The surface this binder covers belongs to ribosomal-protein-alanine N-acetyltransferase, a bacterial enzyme that acetylates the N-terminal alanine of a ribosomal protein. What does that surface look like? Its sequence comes first.

Target sequence: MVIRETERLVLRELAPGDAVELFRIYSDPEVMRFMGAGPVSVEQERAGIESHIQNSYARHGYGLWGVVERESGTLIGRCGLLSCELHARAETEISYLLDRPYWRQGYASEACRAIMSMAFDELRLPRLLAFVAPANVASRRVAERLGCRQIGEAQYKQFGVVELFEGLRVEG

The covered face mixes helix, strand and loop. One end has the loop residues G38 and P39 and a helix carrying Q44, E45, G48 and H52. The middle is a strand edge, C84 to L86, with acidic E85. The other end holds acidic E93, aromatic F131 and Y156, and basic K157.

What sits on it? A nanobody, numbered here sequentially along its chain.

Starting binder: QVQLVESGGGLVQPGRSLRLSCAASGYIYGYNSEAWYRQAPGKQRELVASISRLGDTKYADSVKGRFTISRDNGKNTVYLQMNSLKPEDTAVYYCNVKDTDYWGQGTQVTVSS

In the starting binder, Y27, Y29 and Y31 lie in CDR1, R53 to D56 in CDR2, and K98 to Y102 in CDR3. Both the structures and the outcomes below are computed predictions, judged at the modelled interface, not measurements.

## Mutant 1: position 53

Tighter or looser binding after R to S at position 53, in CDR2?

Prediction: Neither, really. The binder's R53 forms a salt bridge with the target's E93 and a backbone-to-backbone H-bond with K157. S53 loses the salt bridge but keeps the backbone bond and also packs on Y156, which may offset the loss. The starting binder remains the running best.

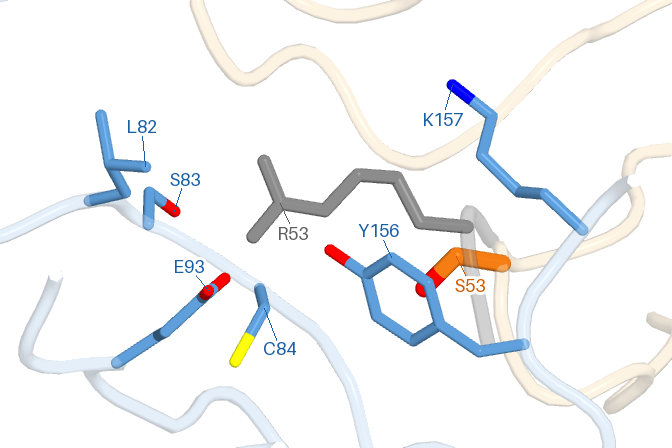
Close-up of R to S at position 53, old side chain gray, new one orange, and target residues including E93, Y156 and K157 blue. Dashes in these pictures mark polar contacts in a single prediction; the text goes by what most predictions agree on, which may be fewer bonds.

## Mutant 2: positions 29 and 53

If the binder carried Y to M at position 29 and R to A at position 53, would its binding to the target get stronger?

Prediction: No, it would weaken instead, and by a lot. Y29 sits against the target's L14, E45, G48, H52 and L64 and H-bonds to Y26; R53 pairs with E93. The model can't place either new side chain reliably. Methionine lacks tyrosine's hydroxyl and alanine lacks arginine's charge, a possible reason, but the two effects can't be separated. The running best stays.

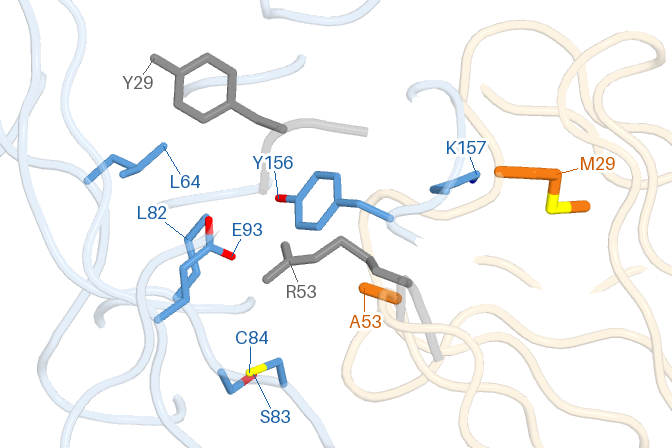
Close-up of Y to M at position 29 and R to A at position 53, laid onto the earlier pose, near the target's L64, E93 and K157.

## Mutant 3: position 29

Would ordering Y to Q at position 29 give me a better binder than I have now?

Prediction: No, a worse binder. This mutation stands alone, so the loss belongs to position 29. Y29 fills a spot between the target's E45, G48, H52 and L64. Where Q29 would settle is unclear, but glutamine is polar and has no aromatic ring, so it probably suits L64 less well. The running best is unchanged.

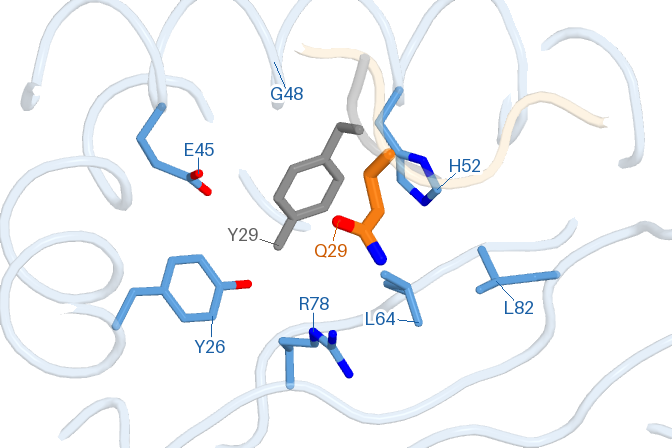
Close-up of Y to Q at position 29, with the target's Y26, E45, G48, H52 and L64.

## Mutant 4: positions 27, 34 and 55

Tighter or looser binding after Y to P at position 27, E to I at position 34 and G to A at position 55?

Prediction: Looser, by a wide margin. Y27 packs on the target's G38, P39 and Q44, while E34 has no steady contact and G55 only grazes Q155. None of the replacements gets a dependable position. Losing the tyrosine ring is a plausible cause, but this mutant can't prove it. The running best stays.

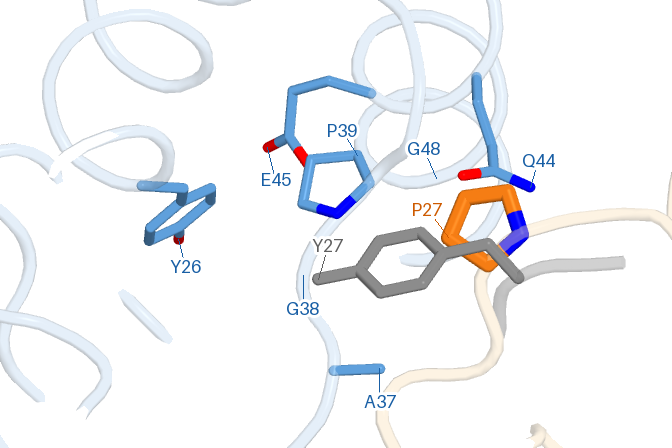
Close-up of Y to P at position 27, with the target's G38, P39 and Q44.

## Mutant 5: positions 31 and 52

If the binder carried Y to I at position 31 and S to N at position 52, would its binding to the target get stronger?

Prediction: No, it would weaken instead, markedly. Y31 packs on the target's K157 and H-bonds to it; S52 makes only light contact with E85. The new contacts can't be read with any certainty. Isoleucine's side chain can't H-bond, which may matter beside K157, though N52 could share the blame. Nothing is carried forward.

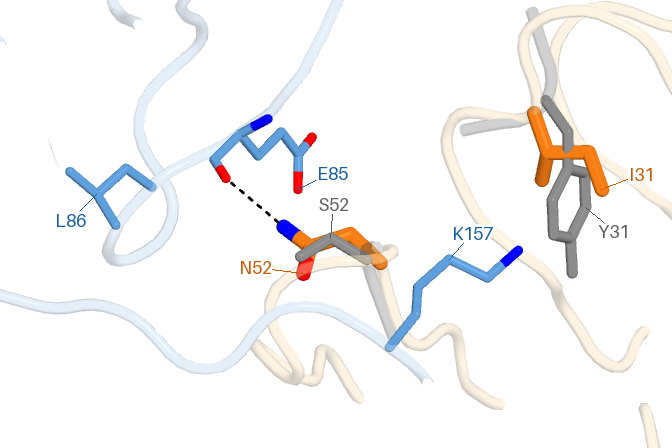
Close-up of Y to I at position 31 and S to N at position 52, with the target's E85, L86 and K157.

## Mutant 6: positions 27 and 98

Would ordering Y to T at position 27 and K to R at position 98 give me a better binder than I have now?

Prediction: No, a worse binder. Y27 packs on the target's G38, P39 and Q44, and K98, in CDR3, forms a salt bridge with E85. Arginine keeps the positive charge, whereas threonine is smaller and has no ring, so position 27 is the likelier weak point. That is only an inference, since the modelled poses are unsure. The running best holds.

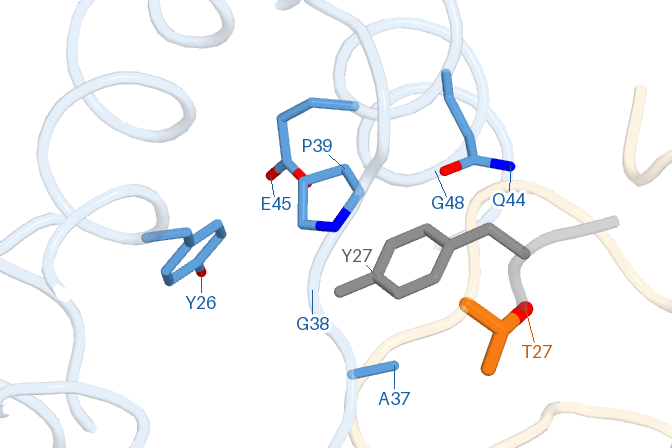
Close-up of Y to T at position 27, with the target's G38, P39, Q44 and E45.

## Mutant 7: positions 29 and 31

Tighter or looser binding after Y to M at position 29 and Y to R at position 31?

Prediction: Looser, and severely so. Y29 gives up its place among the target's E45, G48, H52 and L64, and Y31 its H-bond to K157. The replacements have no trustworthy placement. Arginine would bring positive charge towards the positive K157, a likely handicap, but the mutant doesn't show which mutation costs more. The running best remains.

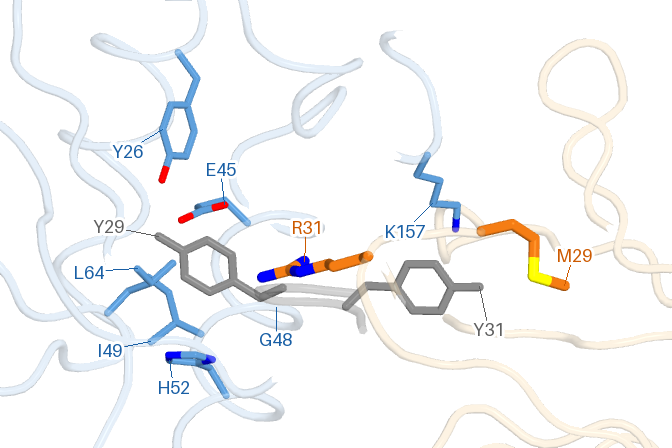
Close-up of Y to M at position 29 and Y to R at position 31, laid onto the earlier pose, near the target's H52, L64 and K157.

## Mutant 8: positions 53, 55 and 102

If the binder carried R to S at position 53, G to S at position 55 and Y to I at position 102, would its binding to the target get stronger?

Prediction: Yes, it would get stronger. S53 again trades the E93 salt bridge for packing on the target's Y156. S55 gains an H-bond to the backbone of Q155, which G55 only grazed. I102 loses Y102's H-bond to S51, while the binder's D101 gains one to N55. S53 alone made little difference, so the gain probably needs S55, I102 or the combination. All three mutations carry forward in a new running best.

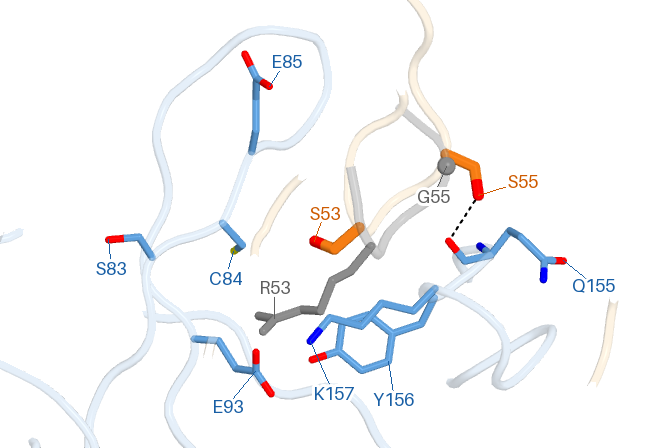
Close-up of R to S at position 53 and G to S at position 55, with the target's E93, Q155, Y156 and K157.

## Mutant 9: positions 27 and 29

Would ordering Y to G at position 27 and Y to V at position 29 give me a better binder than I have now?

Prediction: No, a worse binder. G27 swaps packing on the target's G38 and P39 for a backbone-to-backbone H-bond with G38. V29 touches only L64, losing the H-bond to E45 and the packing on G48, I49 and H52. Valine is probably too small to fill tyrosine's space, though G27 may contribute. Both tyrosines stay in the running best.

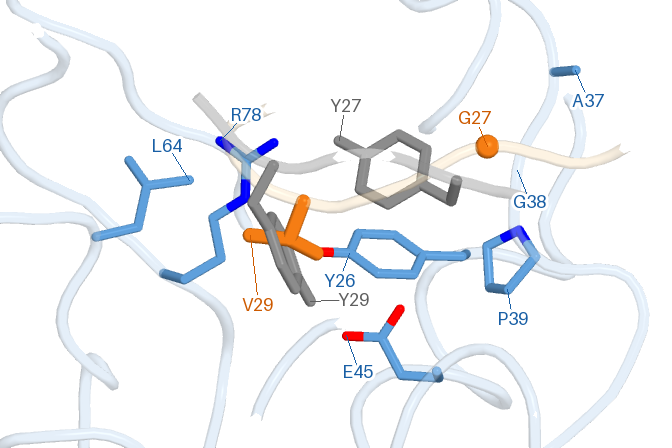
Close-up of Y to G at position 27 and Y to V at position 29, with the target's G38, P39, E45 and L64.

## Mutant 10: positions 33 and 53

Tighter or looser binding after S to R at position 33 and S to E at position 53?

Prediction: Neither, really. R33 forms a salt bridge with the target's E85, which S33 barely reached. E53 keeps the backbone pairing with K157 and adds an H-bond to the backbone of E85. The contacts don't explain why these additions bring no benefit. The running best keeps both serines.

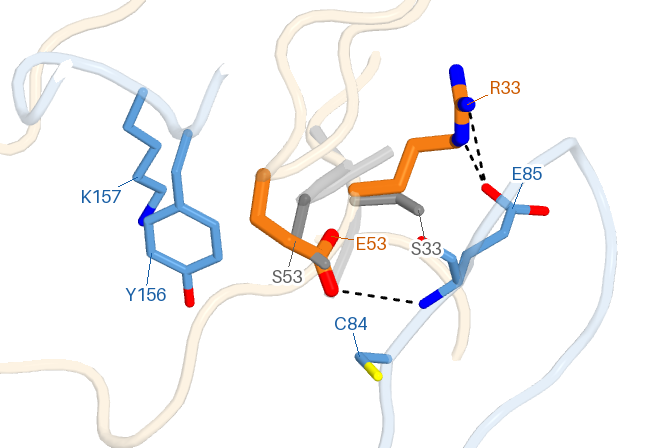
Close-up of S to R at position 33 and S to E at position 53, with the target's C84, E85, Y156 and K157.

## Mutant 11: position 55

If the binder carried S to D at position 55, would its binding to the target get stronger?

Prediction: No, binding would stay about the same. D55 still packs on the target's Q155 but loses S55's H-bond to its backbone. Elsewhere, the binder's K98 gains a salt bridge with E85, which may compensate. S55 stays in the running best.

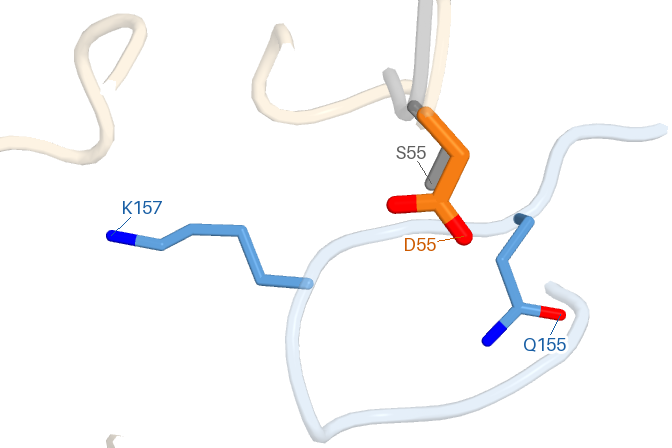
Close-up of S to D at position 55, with the target's Q155 and K157.

## Mutant 12: positions 27 and 56

Would ordering Y to R at position 27 and D to L at position 56 give me a better binder than I have now?

Prediction: No, a much worse binder. Y27 packs on the target's G38 and P39, and D56 H-bonds to the backbone of H87. The new side chains can't be located with confidence. Leucine's side chain can't make that H-bond, which may explain part of the loss; the share due to R27 is unknown. The running best is unchanged.

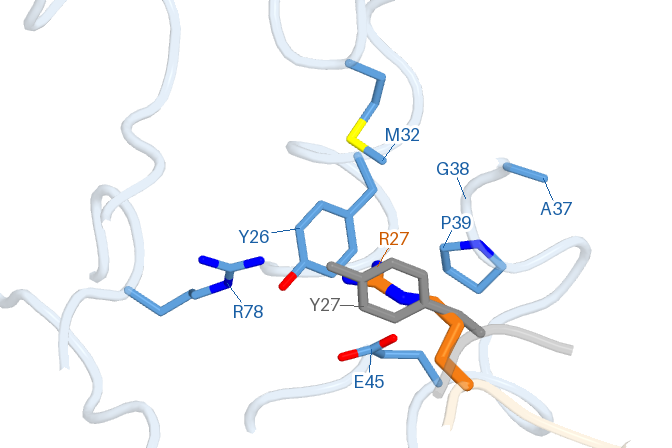
Close-up of Y to R at position 27, with the target's Y26, G38, P39 and E45.

## Mutant 13: positions 99 and 100

Tighter or looser binding after D to K at position 99 and T to A at position 100?

Prediction: Looser. In CDR3, D99 makes an H-bond to the target's R59 through its own backbone, and T100 packs on N55. The model leaves the new contacts unsettled. Lysine would set a positive charge near positive R59, a plausible problem, but A100 is also smaller and may matter. Both original residues stay.

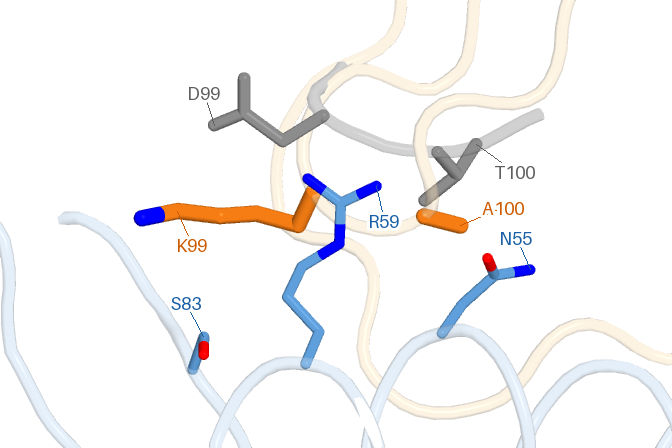
Close-up of D to K at position 99 and T to A at position 100, with the target's N55 and R59.

## Mutant 14: position 56

If the binder carried D to E at position 56, would its binding to the target get stronger?

Prediction: Yes, it would get stronger. E56 keeps the H-bond to the backbone of the target's H87, adds one to the H87 side chain and also packs on L86. Glutamate has the same charge as aspartate but is longer, which probably helps it reach both. The K98 salt bridge with E85 also appears. E56 joins the running best.

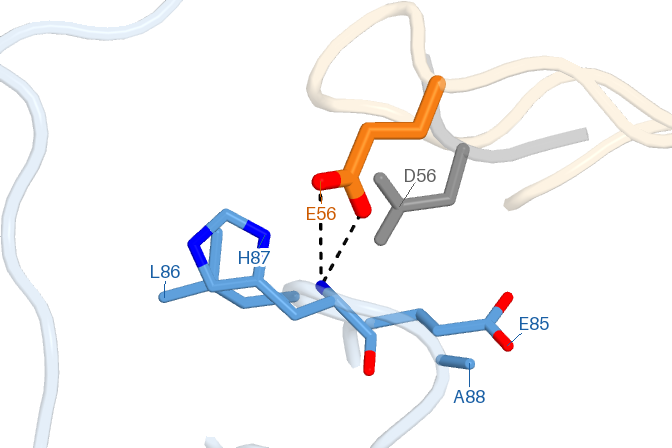
Close-up of D to E at position 56, with the target's E85, L86, H87 and A88.

## Mutant 15: positions 31, 55 and 102

Would ordering Y to F at position 31, S to G at position 55 and I to Y at position 102 give me a better binder than I have now?

Prediction: No, a far worse binder. Y31 packs on the target's K157 and F159, S55 H-bonds to the backbone of Q155, and I102 packs on N55. Glycine has no side chain to make the Q155 bond, a possible contributor. Still, the new poses are too uncertain to explain so large a drop. The running best stays.

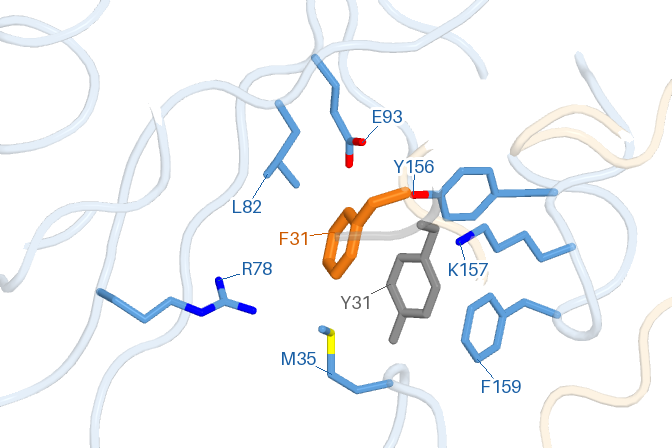
Close-up of Y to F at position 31, laid onto the earlier pose, with the target's E93, Y156, K157 and F159.

## Mutant 16: positions 31 and 54

Tighter or looser binding after Y to D at position 31 and L to F at position 54?

Prediction: Tighter, by a large step. D31 forms a salt bridge with the target's K157 and an H-bond to Y156, despite sitting near the like-charged E93. F54 keeps L54's packing on L86, F131 and A154 and adds C84 and Y156. Opposite charge at 31 and a larger aromatic ring at 54 both look favorable, but their shares can't be separated. Both carry forward.

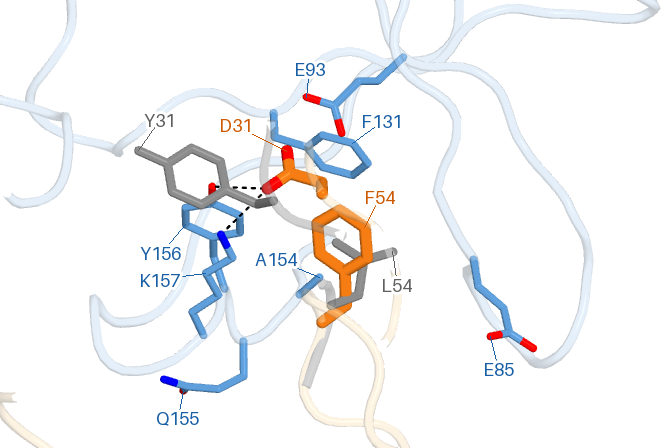
Close-up of Y to D at position 31 and L to F at position 54, with the target's E93, F131, Y156 and K157.

## Mutant 17: positions 33, 53 and 102

If the binder carried S to A at position 33, S to R at position 53 and I to Y at position 102, would its binding to the target get stronger?

Prediction: No, it would weaken instead. R53 regains the salt bridge with the target's E93, and Y102 the H-bond to S51. A33, however, loses S33's H-bond to E85, as alanine has no polar group to make it. That may contribute, but the contacts don't clearly explain the net loss. The running best stands.

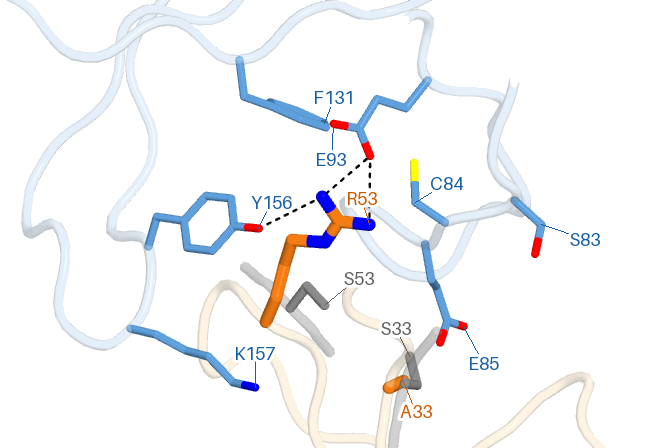
Close-up of S to A at position 33 and S to R at position 53, with the target's E85, E93, Y156 and K157.

## The overall best

Which binder comes out ahead? The one from mutant 16, predicted to bind far better than the starting binder. It carries D31, S53, F54, S55, E56 and I102.

Final binder: QVQLVESGGGLVQPGRSLRLSCAASGYIYGDNSEAWYRQAPGKQRELVASISSFSETKYADSVKGRFTISRDNGKNTVYLQMNSLKPEDTAVYYCNVKDTDIWGQGTQVTVSS

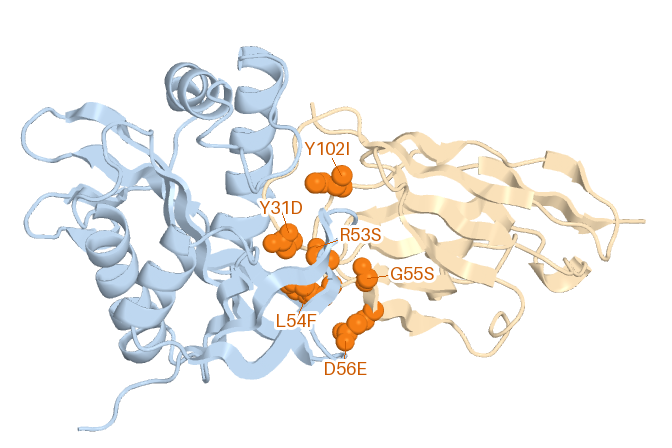
The whole final complex, target pale blue and binder pale orange, with side chains that differ from the start as orange spheres.

## What does this target want from a binder?

In CDR1, the predictions favor tyrosine at 29, set among the target's E45, G48, H52 and L64. Glutamine alone weakens binding there, and methionine and valine appear only in losing mutants. Tyrosine at 27, against G38 and P39, also looks worth keeping: proline, threonine, glycine and arginine all lose, though always alongside other mutations. At 31, aspartate suits K157, while isoleucine, arginine and phenylalanine sit in losing combinations.

In CDR2, the clearest single gain is glutamate at 56, which reaches H87; leucine there belongs to a losing pair. A large aromatic at 54 is favored against L86, F131 and Y156, with credit shared with D31. Position 53 is tolerant: serine matches arginine when tested alone. At 55, a small polar serine reaches the backbone of Q155, and aspartate does about as well.

In CDR3, D99 and T100 are best left alone, although they were only changed together. Isoleucine at 102 is part of a winning mutant, but its own effect is unproven.

What should be avoided? The predictions argue against shrinking the tyrosine at 29, against losing the acidic group at 56, and, more tentatively, against placing positive charge beside K157 or R59. They also warn that an extra salt bridge, such as those to E85 or E93, doesn't guarantee a better binder.